Designing a minibinder against phosphoribosyl-ATP pyrophosphatase

A proline sits in a short loop at one end of our site, next to helices lined with glutamates and aspartates. The target is phosphoribosyl-ATP pyrophosphatase from Planctomycetota, and the binder is a helical protein of 79 residues. Every structure and outcome here comes from a prediction model, and nobody has measured binding.

Here is the target, possibly a single domain of the enzyme: MPDQTARPLDALEATIRERAERPSEKSYTSRLLTGGVDAIGAKVIEEAGELVEAASEPGDAGRSHFVYEAGDLVYHTLVLLRARGVELAEVEAELAKRFGVSGITEKAKRRQAGSEQVEGEVR

Here is the starting binder: DDDGENSLFRRRLRRLRRLALQQARYYARRGMEAPASDAYGIAGAIKFILRHVDEEEELARYYGRLARRLARVVRRAAQ

Folding the sequences together gives this model.
């Protein structure tokens, strides 16, 4: 059985990667990837509009629909990232820079730069 | 021609989905949670069909033919 502790977004990214590596005409994800960044981008814009419309829908039913549309937008964004050769981790690293984690990341980068000084001599 | 029938089928499904969402919102605004949830579910099912219609090509052809026959019947009745 697949690892049930994996984050859903990581599992989704892995599935999208599999569809890119082993395409199928019957797979929606594969057809999106075949369509390229323009086709996928159009779907991202469409789903963003639907998410915004859902944001004003009341009640538990409206909330559930909003969550559904949020998942749809995230899914199509991940497909667009794949089409551009960008990993979810790259996006997370960029966000970390913005929210105060950059100081910690920068410290790790300075420590790694000391180690890379040795690597640069090898090459 | 298959593209024409498939395009018409997709257009009709999109319209049906919009109506389901309108109904869901109508019920939700009135606090009628169960019918709202059902209508959102119908809209979601149609969204799924629209994404996978090529996998159900024979079904799409069947519904396209049926819709055309119905339209002819309606036009004749209006004359």
């Amino acid at each position: 059985m697949p690892d049930q502790t994996a984050r859903p977004l990581d599992a989704l990214e892995a599935t999208i990667r599999e569809r890119a590596e082993r395409p199928s005409e019957k797979s929606y994800t594969s057809r999106l990837l075949t369509g390229g960044v323009d086709a996928i981008g159009a779907k991202v814009i469409e789903e963003a509009g639907e998410l915004v419309e859902a944001a004003s829908e009341p009640g538990d039913a409206g909330r559930s629909h909003f969550v559904y549309e949020a998942g749809d937008l995230v899914y199509h964004t991940l497909v667009l990232l794949r089409a551009r050769g960008v990993e979810l981790a790259e996006v997370e690293a960029e966000l970390a820079k913005r929210f105060g984690v950059s100081g910690i990341t920068e410290k790790a980068k300075r420590r790694q730069a000391g180690s890379e000084q040795v690597e640069g001599e090898v090459r | 021609d298959d593209d024409g029938e498939n395009s018409l089928f997709r257009r009709r499904l999109r319209r049906l989905r919009r109506l389901a969402l309108q109904q869901a919102r109508y019920y939700a605004r009135r606090g009628m949670e169960a019918p709202a949830s059902d209508a959102y579910g119908i809209a979601g099912a149609i969204k799924f069909i629209l994404r996978h219609v090529d996998e159900e090509e024979e079904l799409a052809r069947y519904y396209g033919r049926l819709a055309r026959r119905l339209a002819r019947v309606v036009r004749r009745a209006a004359q």

On the binder's first helix, R17 pairs with target E50 and E69, while R25, A28 and R29 meet the loop around target P58. The second helix stretches from that loop, across the acidic surface, to target Y28 and R31. Each variant is built on the best design so far, the incumbent, and judged against it.

We begin with R25→P/E55→P, which is predicted to be very damaging. Binder R25 forms salt bridges with target E53 and E57, and E55 rests against target K26. With the prolines, no reliable binding arrangement emerges. Proline removes these charges and may distort the first helix, though we cannot separate the two substitutions.

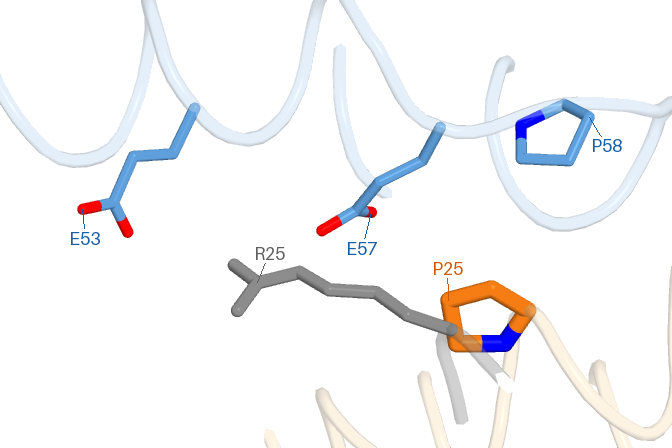
R25→P beside target E53, E57 and P58, with the old side chain gray, the new one orange and target residues blue. In every panel, a dashed line is a polar contact in that particular model; the text goes by what most predictions agree on, which may be fewer bonds.

R29→M/E33→M is predicted to impair binding severely. Binder R29 lies against target P58, while E33 fits against target G59 and D60 and hydrogen bonds to the backbone of D60 and A61. The methionines cannot be placed with confidence. They might preserve some packing, but would be poor replacements for a hydrogen-bonding group.

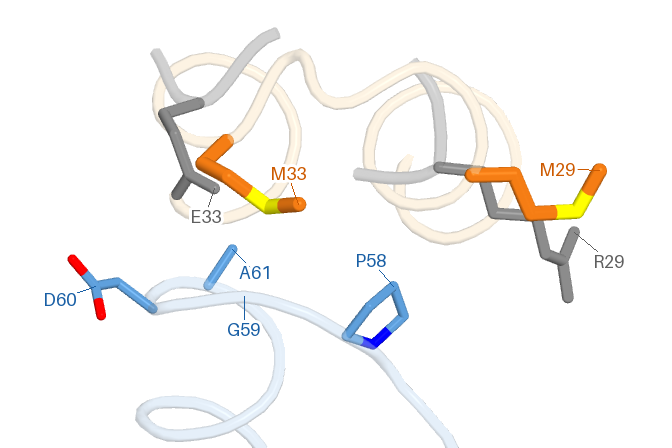
R29→M/E33→M along target P58, G59, D60 and A61.

For K47→Y/D54→S, the prediction is strongly harmful. Binder K47 lies against target Y68 and forms salt bridges with target E47, E50, E69 and D72, while binder D54 pairs with target R31. Both replacements are neutral, so lost charge pairing may be why the variant has no settled position.

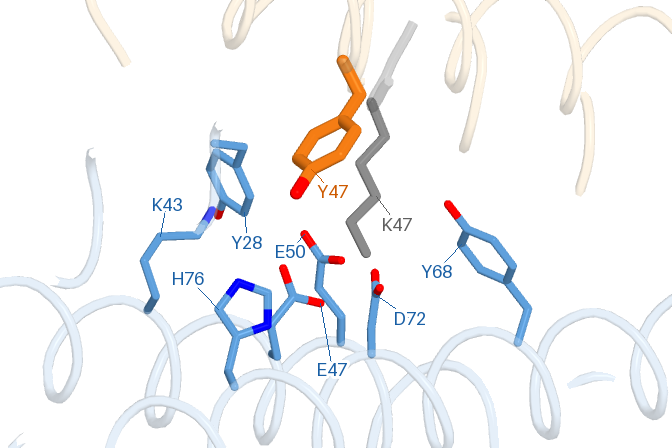
K47→Y, overlaid on the earlier pose, among target residues including E47, E50, Y68 and D72.

Y40→K/K47→Y is likewise predicted to be very damaging. Binder Y40 hydrogen bonds to target E57 and nestles against A61, G62 and H65. The swap keeps the overall charge yet leaves the docking uncertain, which suggests that the placement of ring and charge matters.

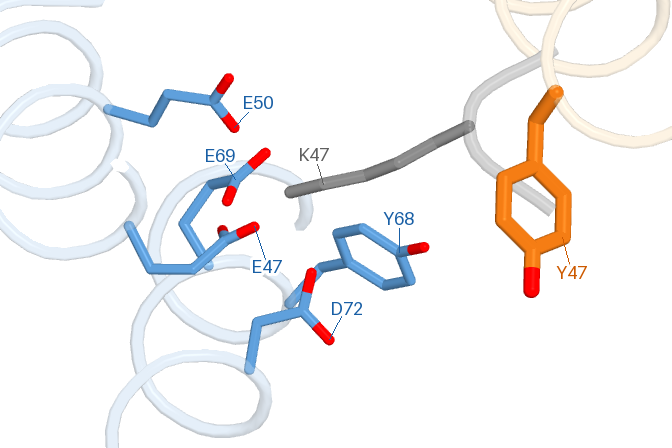
K47→Y, superimposed on the earlier pose, with target E47, E50, Y68, E69 and D72.

S37→R/L66→Y is predicted to improve binding. Binder S37 only grazes target A61, whereas arginine packs against it and adds a positive charge that may suit this acidic target. Position 66, on the binder's third helix, makes no lasting target contact as either residue. Neither substitution is tested alone, and both pass into the new incumbent.

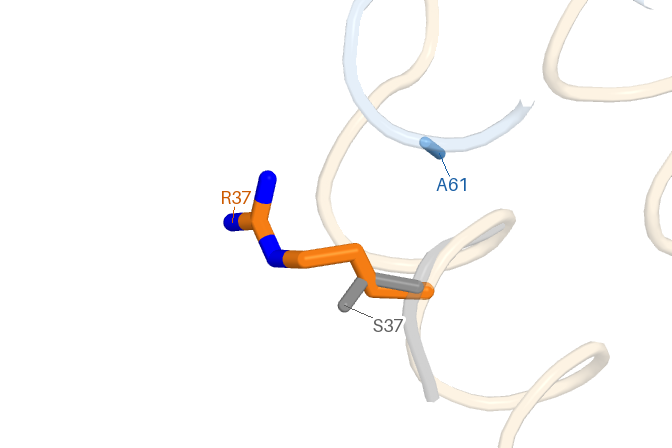
S37→R next to target A61.

With E33→M/K47→T, binding is predicted to be greatly impaired. Binder E33 holds the target backbone at D60 and A61, and K47 reaches the target's acidic cluster. Methionine lacks the carboxylate, and threonine is short and neutral, so either could explain why no convincing complex appears.

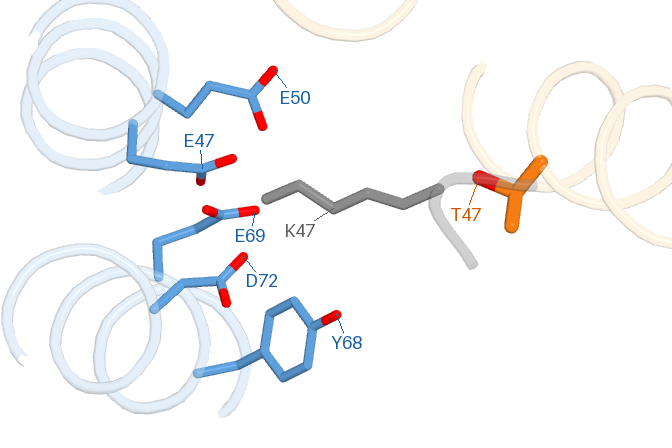
K47→T, laid onto the earlier pose, facing target E47, E50, Y68, E69 and D72.

Y40→T/E58→W is predicted to be highly harmful. Threonine is probably too small to cover the target surface from E57 to H65 as binder Y40 does, although the new contacts are unresolved. Binder E58 has no regular partner on the target, but tryptophan there could still affect the binder itself.

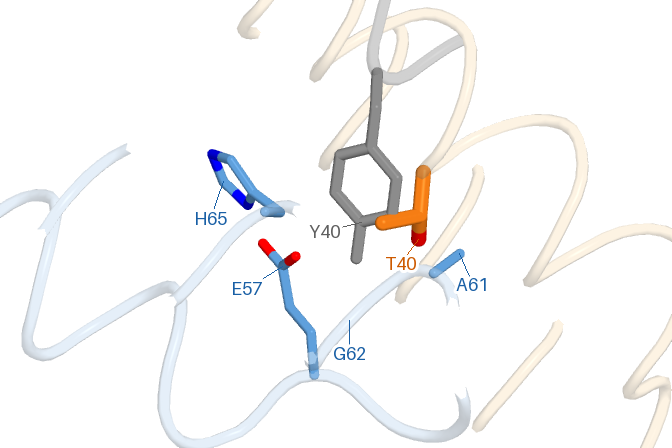
Y40→T with target E57, A61, G62 and H65.

G44→F/H52→M is predicted to be damaging, though less drastically. Binder G44 just brushes target Y68, and H52 has only a glancing contact with target Y28 and R31. Little contact is there to lose, yet the variant docks unreliably. A rigid ring may fit poorly at 44, or the change at 52 may be responsible.

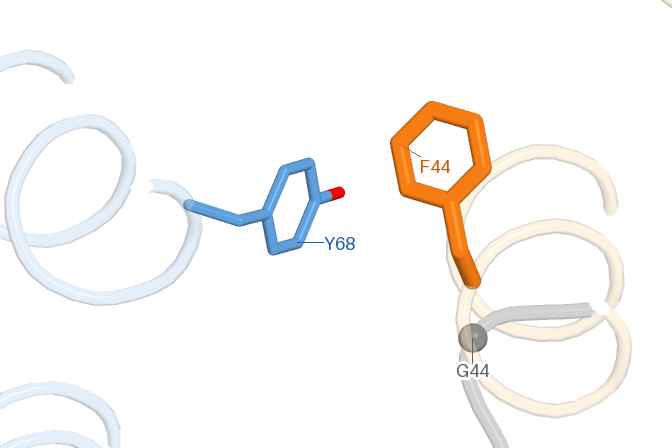
G44→F beside target Y68.

E33→A, on its own, is predicted to impair binding sharply. Alanine's side chain cannot hydrogen bond to the backbone of target D60 and A61, and the binder no longer finds a clear seat. Since alanine suits helices well, the likely cause is the lost grip of the glutamate, useful even against an acidic target.

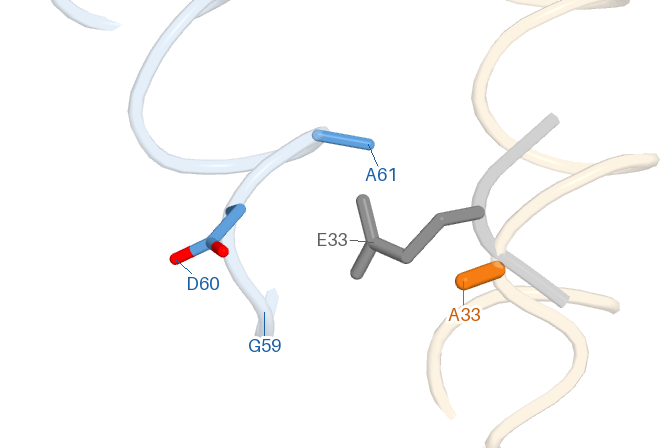
E33→A near target G59, D60 and A61.

The single substitution R25→M is predicted to be very harmful. In the incumbent, R25 both leans on target E57 and forms a salt bridge with it. Methionine is long and comfortable in a helix, but the docking still becomes uncertain. That points to the charged group, which the earlier proline also removes.

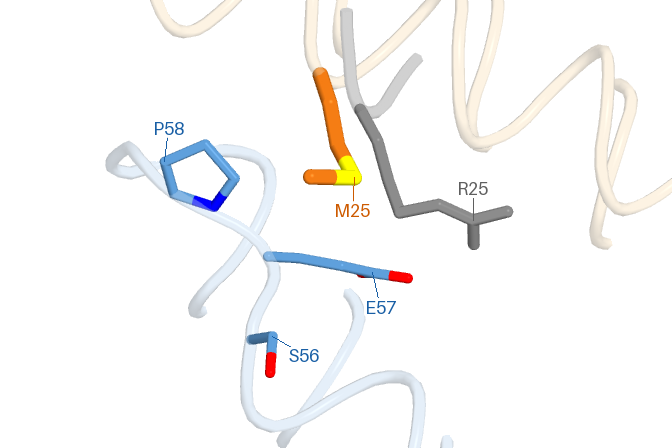
R25→M alongside target S56, E57 and P58.

For E33→Y/G44→W, the predicted damage is large. The carboxylate that holds the target backbone at D60 and A61 disappears again, and a bulky ring replaces the glycine near target Y68. We have no trustworthy new contacts, and since losing binder E33 could suffice, we learn little about tryptophan.

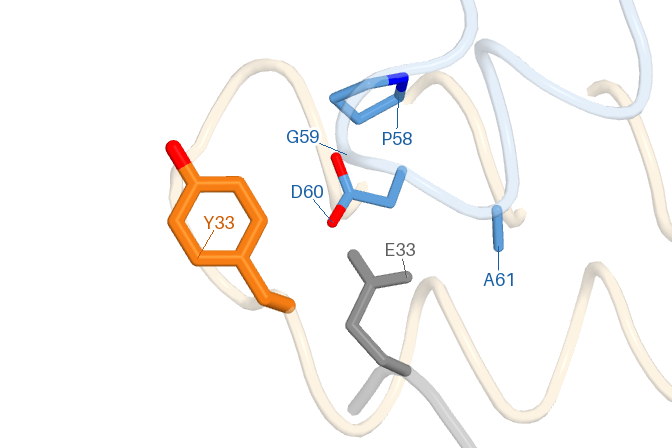
E33→Y, overlaid on the earlier pose, with target P58, G59, D60 and A61.

K47→L/R51→Y is predicted to impair binding heavily. Binder R51 shares target E47 and D72 with K47, and also rests on target Y28 and makes a backbone hydrogen bond with R31. The variant has no dependable placement, plausibly because those acids lose both positive partners.

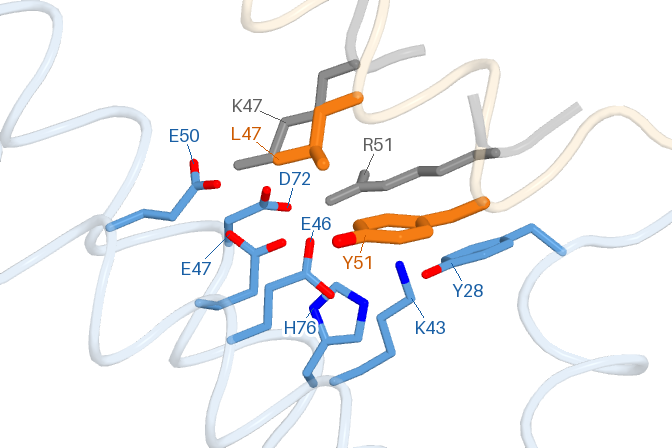
K47→L/R51→Y, set onto the earlier pose, among target residues including Y28, E47, E50 and D72.

Now take K47→R, which is predicted to be severely damaging. The charge survives, but the lysine's arrangement among target E47, E50, E69 and D72 is not reliably recovered. We can infer that this cluster suits a compact ammonium group better than arginine's broad, flat guanidinium.

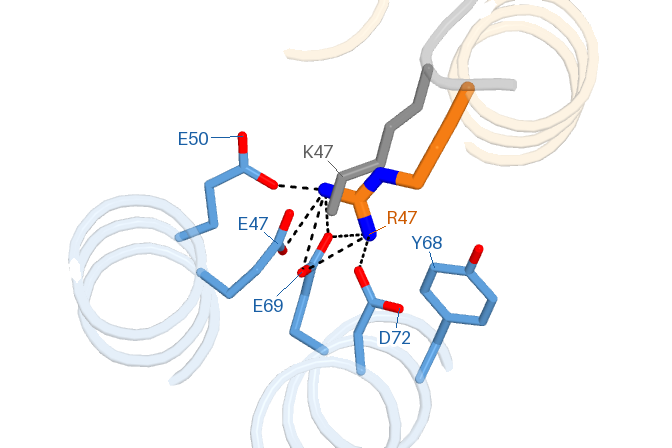
K47→R amid target E47, E50, Y68, E69 and D72.

A28→Q is predicted to be strongly harmful. The methyl group of binder A28 sits directly against target P58. With glutamine the complex is poorly defined, perhaps because a longer, polar side chain prevents the helix from approaching the loop so closely.

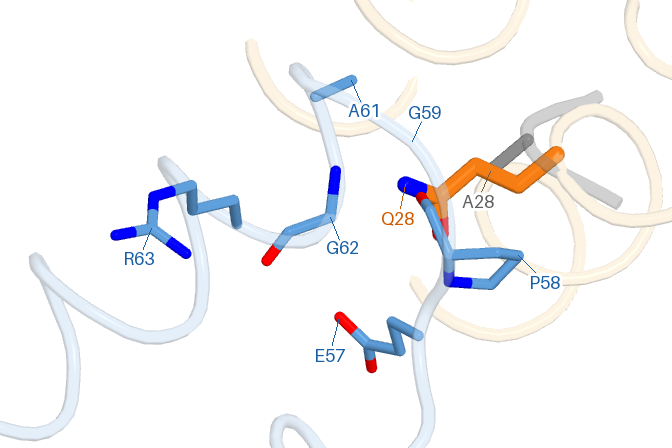
A28→Q, superimposed on the earlier pose, near target residues including E57, P58 and G59.

At the same position, A28→F is predicted to impair binding greatly. Aromatic rings often stack well on proline, but no credible contact replaces alanine's fit against target P58. With a polar and a nonpolar replacement both disfavored, size is the likely problem.

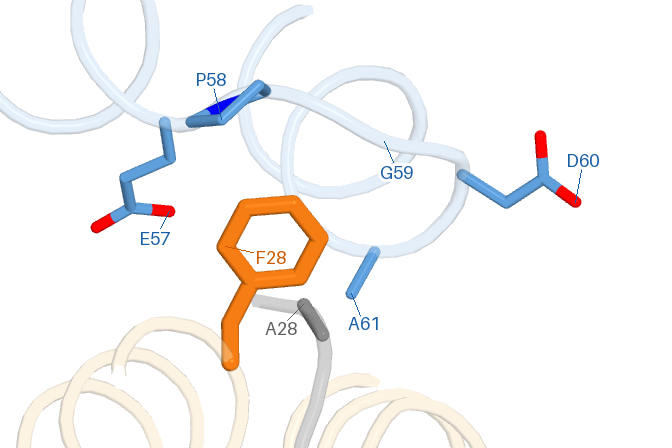
A28→F beside target E57, P58, G59, D60 and A61.

G44→M is predicted to be advantageous. Where glycine hardly reaches target Y68, methionine packs against both H65 and Y68. Its flexible chain seems to fill a gap, perhaps more easily than the rings tried earlier, though those come with other substitutions. M44 joins R37 and Y66 in the incumbent.

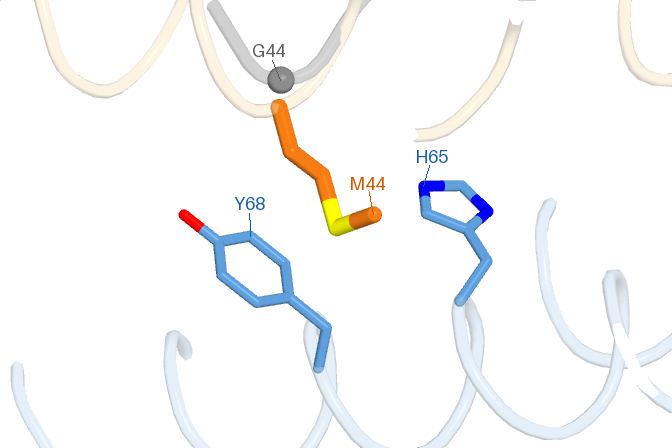
G44→M with target H65 and Y68.

F9→Q/R72→E is predicted to be very helpful. Neither binder position has a sustained target contact before or after, and elsewhere binder E55 stops packing against target K26 and S27. The contacts do not explain this gain, and we cannot assign it to either substitution. The incumbent takes on both.

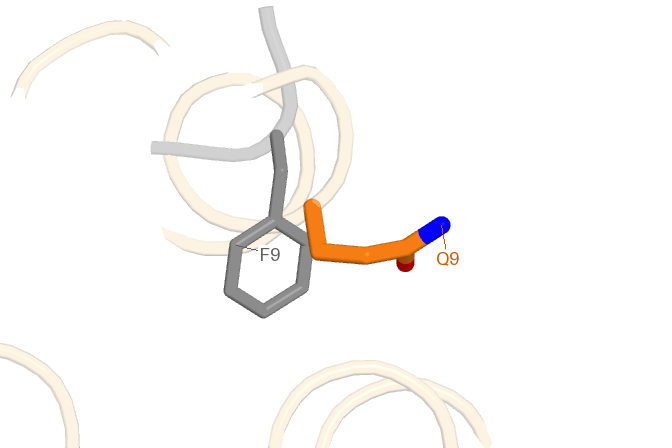
F9→Q, with no target residue close enough to be drawn.

R51→A is predicted to be very damaging. Alanine keeps the packing against target Y28 and the backbone hydrogen bond with R31, and it removes a positive charge close to target K43. But the salt bridges to target E47 and D72 are gone, which suggests that they far outweigh that repulsion. R51 stays.

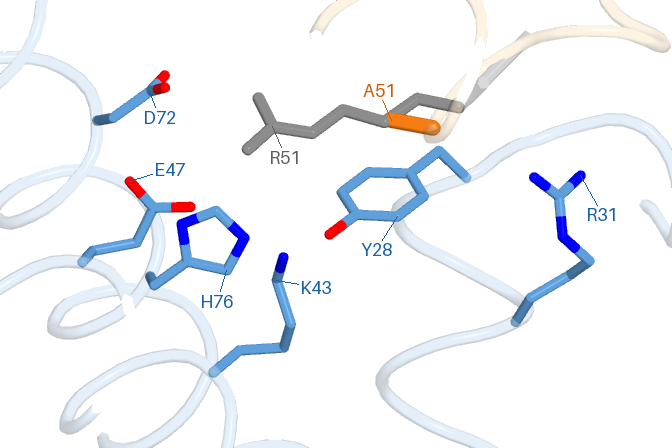
R51→A among target Y28, R31, K43, E47, D72 and H76.

The best design overall therefore carries F9→Q/S37→R/G44→M/L66→Y/R72→E. It is predicted to bind far better than the start, with a confidently modelled interface.

Its sequence is: DDDGENSLQRRRLRRLRRLALQQARYYARRGMEAPARDAYGIAMAIKFILRHVDEEEELARYYGRYARRLAEVVRRAAQ

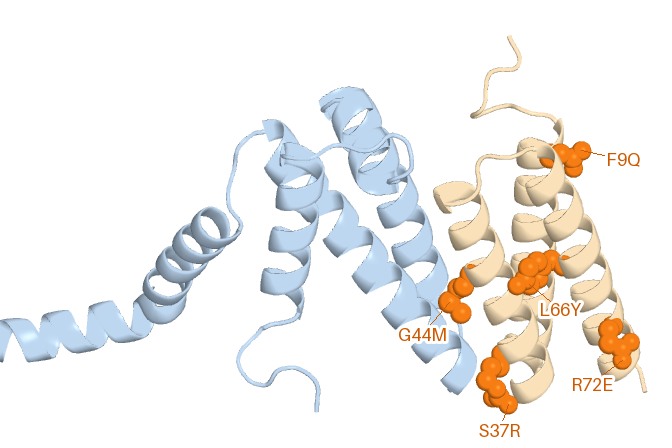
The final complex, with the target pale blue, the binder pale orange and side chains that differ from the start as orange spheres.

So what does this target want? The predictions favor well-placed positive charges on the binder: lysine specifically at 47, within the target's acidic cluster, arginine at 51 for target E47 and D72, and arginine at 25 for target E53 and E57. Around the target's P58 loop, they favor a small alanine at binder position 28 and a glutamate at 33 to hold the backbone. Against target H65 and Y68, they favor a flexible, hydrophobic methionine at 44.

Binder Y40, R29 and D54 also contribute contacts and look worth keeping, although they are changed only in pairs, and the salt-bridging R17 is never varied. The predictions also favor Q9 with E72, and R37 with Y66, without telling us which partner matters. They argue against neutralizing 25, 33 or 51, enlarging 28, or assuming that arginine can stand in for lysine at 47.